Tuning a minibinder against a clostridial DUF4276 protein

A methionine sits in a loop of the target, a DUF4276 family protein from Clostridia, just after a valine, a proline, a lysine and a histidine. That loop, a neighboring helix and an arginine-bearing strand form the core of the site for a 93-residue helical minibinder.

Target sequence: MHLEVLIEDKSGAVVMRHLLADMLDKTPHTWTVRPHRGKGYWPENWDAVPKHMASGLYDLLPAKLRAYADQYSDQSWTLVVIVDSDTDHPDDVTARIRSAAARYAGRLPVVIGVSVEEMEAWLLGDPQAIREAYPEADMSWMARYRQDSICGTWEILAHVLMGTRADRLIKVGYPAVGQFKSEWAEQIAPCMAAERNRSPSFQKLRKALLKVLEQEAL

Starting binder: GRRRRREAKERLRELLRRIEELAERRERGGESEEEEEEDDKEIERYIEELQELFQELGLPPNSFLMIVVLMSDEERDPDELKEALKKVRRKLE

This is the structural model for those sequences.
Amino acid sequence: MHLEVLIEDKSGAVVMRHLLADMLDKTPHTWTVRPHRGKGYWPENWDAVPKHMASGLYDLLPAKLRAYADQYSDQSWTLVVIVDSDTDHPDDVTARIRSAAARYAGRLPVVIGVSVEEMEAWLLGDPQAIREAYPEADMSWMARYRQDSICGTWEILAHVLMGTRADRLIKVGYPAVGQFKSEWAEQIAPCMAAERNRSPSFQKLRKALLKVLEQEAL
Amino acid sequence: GRRRRREAKERLRELLRRIEELAERRERGGESEEEEEEDDKEIERYIEELQELFQELGLPPNSFLMIVVLMSDEERDPDELKEALKKVRRKLE
Repeated sequence: MHLEVLIEDKSGAVVMRHLLADMLDKTPHTWTVRPHRGKGYWPENWDAVPKHMASGLYDLLPAKLRAYADQYSDQSWTLVVIVDSDTDHPDDVTARIRSAAARYAGRLPVVIGVSVEEMEAWLLGDPQAIREAYPEADMSWMARYRQDSICGTWEILAHVLMGTRADRLIKVGYPAVGQFKSEWAEQIAPCMAAERNRSPSFQKLRKALLKVLEQEAL
Repeated sequence: GRRRRREAKERLRELLRRIEELAERRERGGESEEEEEEDDKEIERYIEELQELFQELGLPPNSFLMIVVLMSDEERDPDELKEALKKVRRKLE
């Protein structure tokens, strides 16, 4: 089976490439992870052709569902859509993506992953990977983190990795934060292992993917 | 008429060739921020021309959407784009 993974940005794509490799290495399954320019916005008209190429995931998703369903519904493909919940309830995020899939995906299987509240929750879900990638990390900051809680998730990771120096990064904000998030993903992701990840939102996605792969008949 | 339809087909064949060239150029890498901006403007023009030609020729909109989707990817896969372009070329024969 091929997994076509649509994700918000490059740092999430790095994380997912390593987690999928860990999950599916030495299997006949293949995957491609496609980053976007952020979450974006749902178009007013889902039937419309996208007007701009440099759009976020939601801007393109209705068109991508139609295009992938037309091209790959008779093949062993599954579309995987991964987004951060951010300030939305994860069930509401899932329901809207599923509504678009119900309208356009036809027979193409669609699996939805929602990182709660953001992708850094999945990095924080693997303390062993953090310690391996950053031996000087101050893991005492993890005591302030409840896995997948709606909090300042990347800020907690910044404190784990940088200590009190994270305060300056938080004050500066974007775009500097984006560069650091990308570096953290690149350093931590290669050390991660999917099965041991503590994040319930990640494990929900992992189990959904394994279920789809198990149901593939030969 | 028949002349307009033939001219539209030729314009579409040329446009598909230009799209393939752009994808190959971008795969080689090494583009500056200015070059990426110019390519993005060129892509927007190509999408507008594709839409007009597909409407004029009565071609299925989903074939056009696959090209748009594959051109929108941050890390374009030229093999997938080439396959989508090939499907459209077959409809012109």

All structures and binding outcomes here come from a model, and none has been measured. At the start, the binder's second helix lies against the target's M53, its third helix runs along the target helix from L60 to Q71, and the acidic loop that follows faces the target's R17, R34, R37 and K64. Each mutant carries one substitution in the binder and is compared with the parent, the best design so far.

The first mutant, E83->D, leaves predicted binding unchanged. Position 83 lies in the binder's fourth helix, and neither acid keeps a steady hold on the target, so shortening the side chain has little to disturb. The starting design remains the parent.

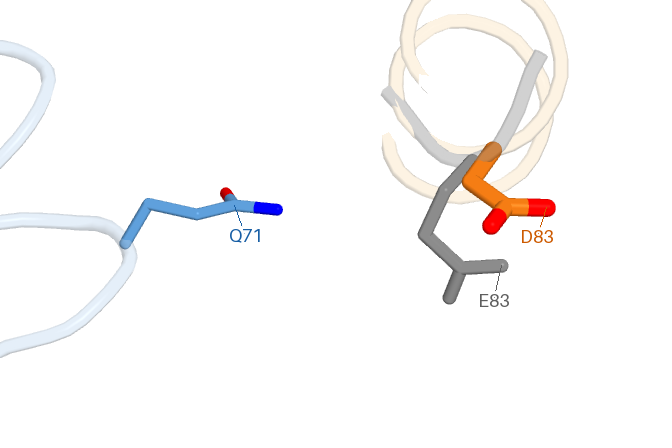
E83->D near target Q71, with the old side chain in gray, the new one in orange and target residues in blue. In every panel, a dashed line is a polar contact in that particular model; the description keeps to bonds found in a majority of the models.

With R76->F, in the loop after the third helix, predicted affinity increases. The arginine only grazes target M53 and the phenylalanine has no lasting target contact, so direct contacts do not explain the gain. Elsewhere, binder E44 settles against target H52 and binder E74 against target R37. Removing a positive charge near a basic surface may help. This mutant becomes the parent.

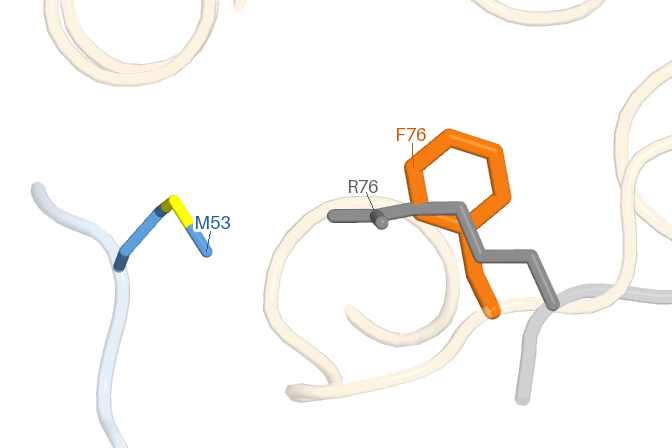
R76->F beside target M53.

E44->S, in the second helix, makes no difference to predicted binding. The glutamate rests on target H52, whereas the short serine makes no steady contact. That recently gained packing appears dispensable, and the parent stays as it is.

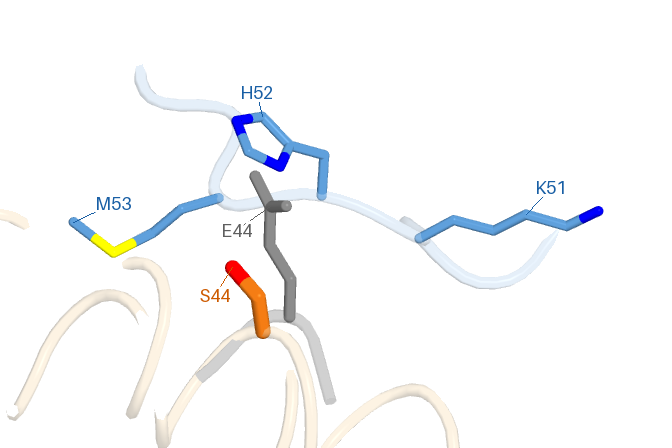
E44->S with target K51, H52 and M53.

A turn further along, I47->K also leaves predicted affinity where it was. The isoleucine packs against target K51; the lysine instead lies against target H52 and hydrogen bonds to its backbone. A flexible side chain can apparently trade one contact for another here. The parent keeps I47.

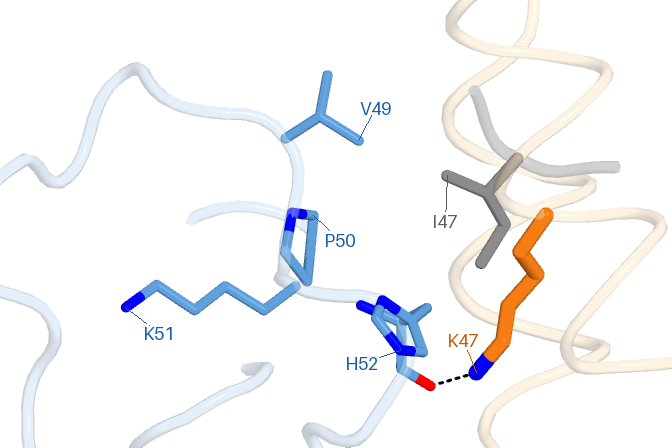
I47->K with target V49, P50, K51 and H52.

L65->G, in the third helix, is expected to be a much weaker binder. The leucine fits among target V49, R66 and A67, bridging the loop and the helix. Glycine merely brushes A67, and neighboring binder F64 loses its contact with target V49. The likely cost is an emptied hydrophobic space, perhaps compounded by glycine's tendency to loosen a helix. L65 is retained.

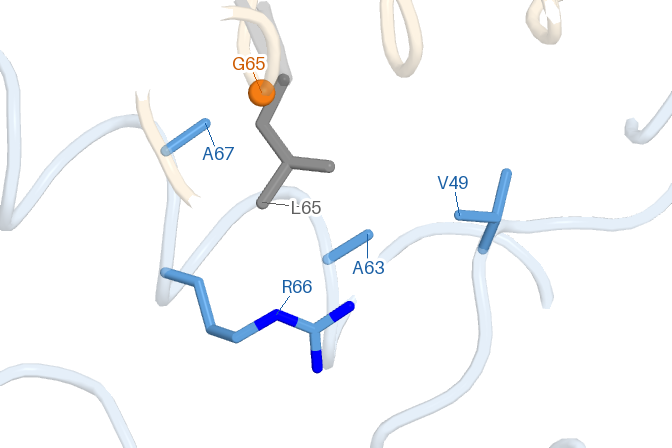
L65->G with target V49, A63, R66 and A67.

The calculation is indifferent to Q51->L in the second helix. The glutamine hardly reaches target V49, while leucine packs against both V49 and target K51. Binder E74 also picks up target M53, but binder F64 lets go of V49, so the gains and the loss may cancel. The parent is unchanged.

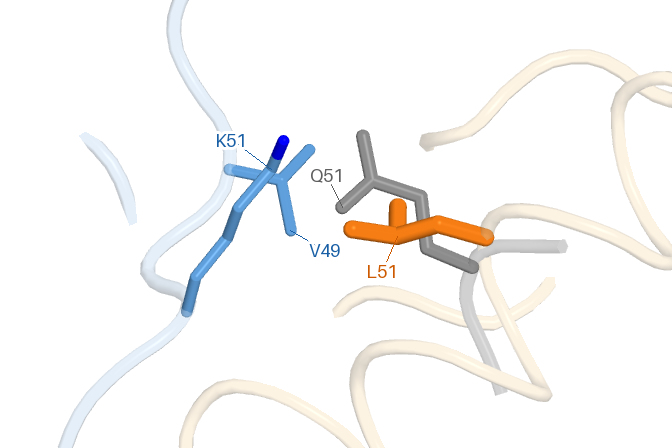
Q51->L with target V49 and K51.

Q51->E at the same position gives no change in predicted affinity either. Glutamate replaces the faint V49 contact with a salt bridge to target K51, while binder E44 comes away from target H52. Exposed charge pairs often gain little, because each partner already interacts well with water. Q51 stays.

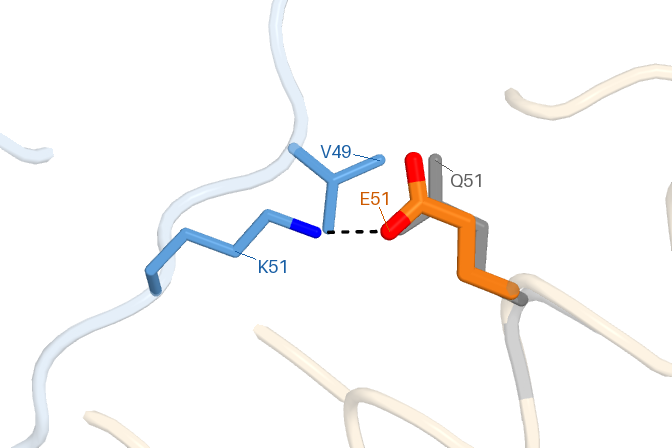
Q51->E with target V49 and K51.

With S72->P, at the end of the third helix, the modelled interaction gets far weaker. Serine packs against target L60, whereas proline shifts to target M53. In the following loop, binder D73 exchanges its salt bridge to target K64 for one to R34, and binder E74 stops packing on target R37. Proline has a constrained backbone and no amide hydrogen, so it probably distorts the helix end. The substitution is dropped.

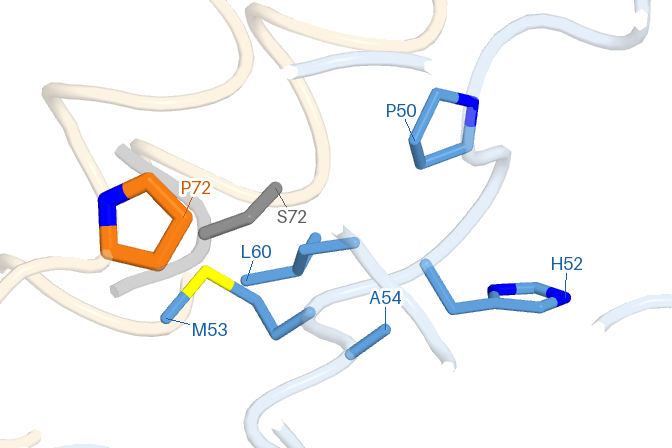
S72->P with target P50, H52, M53, A54 and L60.

I43->Y, in the second helix, is favored by the calculation. Isoleucine reaches only target M53, but tyrosine extends across K51, H52 and M53. Binder D40 gains hydrogen bonds to H52 and the backbone of M53, and binder E44 moves from H52 to K51. The longer side chain seems to engage more of the target loop. Y43 joins F76 in the new parent.

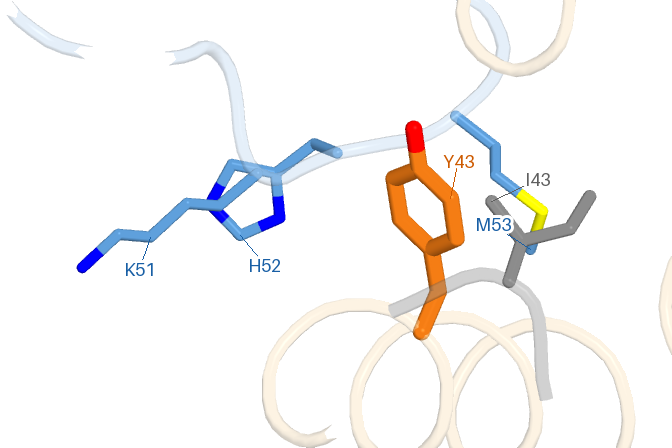
I43->Y with target K51, H52 and M53.

Predicted binding is reduced by Y43->N. Of the stretch that tyrosine covers, the short asparagine retains only target M53. Binder D40 also gives up its hydrogen bonds to target H52 and M53, packing against M53 instead. This pattern suggests that reach matters at position 43, and the tyrosine is kept.

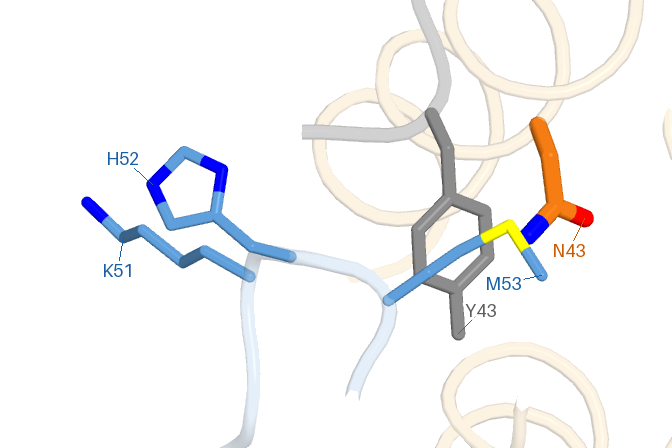
Y43->N with target K51, H52 and M53.

D73->G, in the acidic loop, leaves predicted binding about the same. The aspartate forms salt bridges with target R34 and K64, while glycine only skims target P35 and A54. Several contacts along the binder's helices also lapse. However, binder E74 gains a salt bridge to target K10 and a backbone hydrogen bond to P35, so a more flexible loop may be compensating. The parent keeps D73.

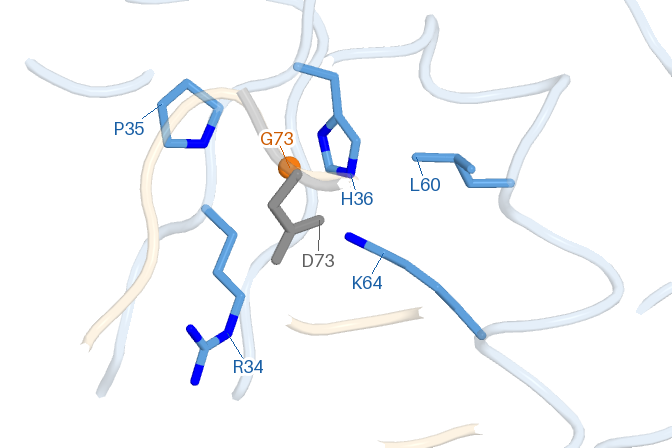
D73->G with target R34, P35, H36, L60 and K64.

For I47->F, predicted affinity decreases sharply. In this parent the isoleucine packs against target V49, and phenylalanine spreads over V49, P50 and K51. Meanwhile binder D40 loses its hydrogen bonds to the target loop. Since flexible lysine was tolerated in an earlier parent, the rigid ring may be crowding the loop and displacing the second helix. A wider footprint need not mean a better fit, and I47 is retained.

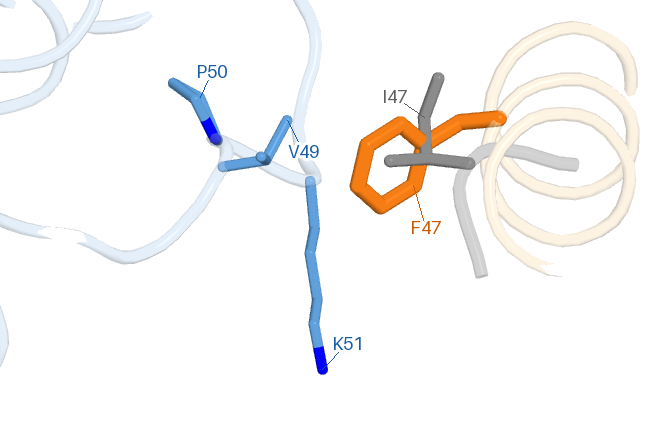
I47->F with target V49, P50 and K51.

E74->T is neutral in the calculation. The loop glutamate lies against target H36 and R37 and forms a salt bridge with R37. Threonine preserves that packing, adds target A54 and hydrogen bonds to the backbone of target P35, while binder I47 slips off target V49. The new contacts may offset the lost charge pair. E74 remains.

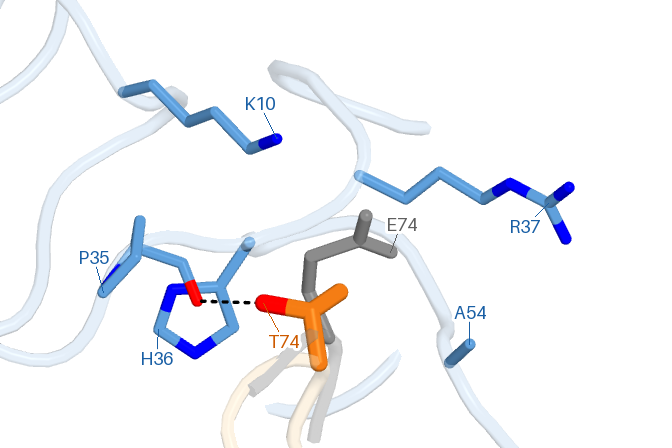
E74->T with target K10, P35, H36, R37 and A54.

Shortening the same residue, E74->D, leaves the modelled interaction just as strong. Aspartate makes only glancing contact with target R37 and A54, and binder E75 no longer packs on target P35. With no obvious compensation this time, the simpler inference is that the R37 salt bridge contributes little. The parent again stands.

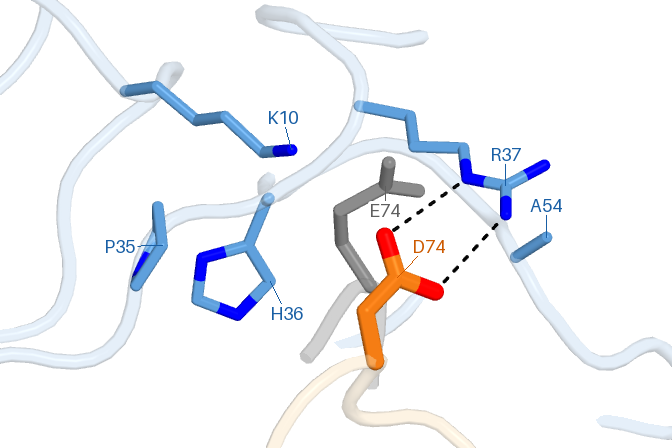
E74->D with target K10, P35, H36, R37 and A54.

Y43->Q is expected to bind about as well as the parent. Glutamine still reaches target K51, H52 and M53, though far more lightly than tyrosine, and binder I47 shifts from target V49 to K51. An aromatic ring is therefore not essential. The contrast with isoleucine and asparagine suggests that length along the loop is what counts. Y43 stays in place.

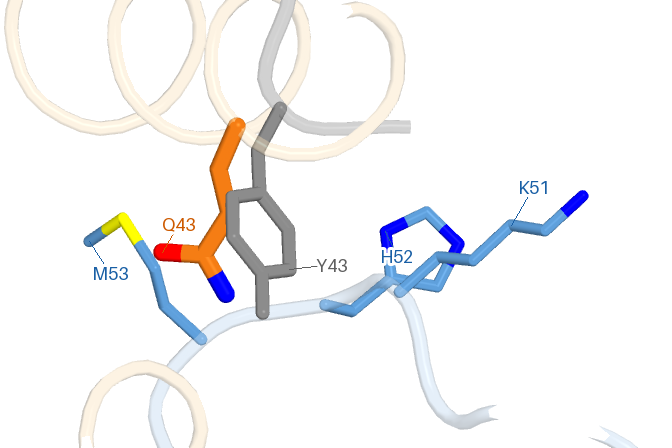
Y43->Q with target K51, H52 and M53.

Predicted binding is improved by S72->N. In this parent, serine touches target L60 and hydrogen bonds to the backbone at target H52 and A54. Asparagine gives up those bonds and packs against both M53 and L60. Binder N62 gains contact with target D70, and binder E74 with target P35. Asparagine suits helix ends and may fill this space without the strain of proline. Binder D40 loses its hydrogen bonds here too, so their loss alone is unlikely to explain the results for Y43->N and I47->F. This mutant becomes the parent.

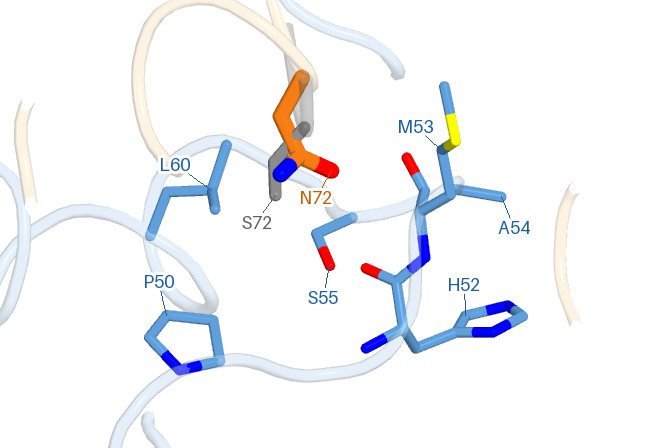
S72->N with target P50, H52, M53, A54, S55 and L60.

K9->R, in the first helix, has no effect on predicted affinity. Neither side chain engages the target steadily, and the positive charge is conserved. The substitution is not carried forward.

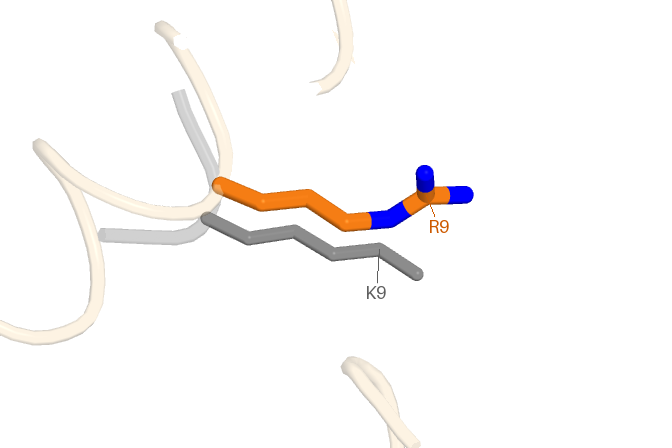
K9->R, with no target residue near enough to be drawn.

S63->K, in the third helix, is disfavored by the calculation. Serine sits in light contact with target D70 and Q71, and lysine forms a salt bridge with D70. However, binder N62 trades its packing on target R66 for a hydrogen bond, and binder K87 loses its hydrogen bond to target Q71. The new charge pair apparently does not repay the disturbance to its neighbors. S63 is kept.

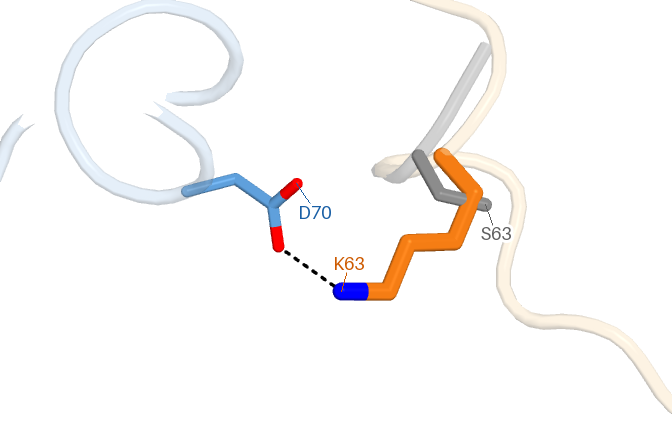
S63->K with target D70.

The best design overall combines R76->F, I43->Y and S72->N. It is expected to be a much stronger binder than the starting design, and its interface is modelled with confidence.

Final binder: GRRRRREAKERLRELLRRIEELAERRERGGESEEEEEEDDKEYERYIEELQELFQELGLPPNSFLMIVVLMNDEEFDPDELKEALKKVRRKLE

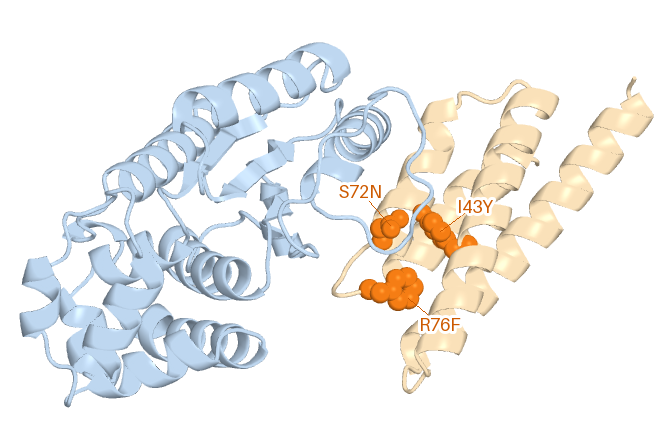
The final complex, with the target in pale blue, the binder in pale orange and the side chains that differ from the start as orange spheres.

Against this target, the predictions favor a binder that fits closely around the loop from V49 to M53 and the adjacent helix. Binder position 65 needs a hydrophobic side chain such as leucine among target V49, R66 and A67. Position 43 does best with a long side chain, tyrosine or glutamine, that reaches along target K51, H52 and M53. At position 72, asparagine against target M53 and L60 is preferred, and at 76, phenylalanine is preferred to arginine for reasons the contacts leave unclear. Binder F64, M66 and V69 add hydrophobic packing in the model but were not varied.

The binder's acidic residues complement target R17, R34 and R37, yet the salt bridges from positions 73 and 74 can each be given up without predicted cost, and new ones from 51 and 63 bring no predicted gain. The calculation argues against glycine at 65, proline at 72, a bulky ring at 47, a short side chain at 43 and lysine at 63.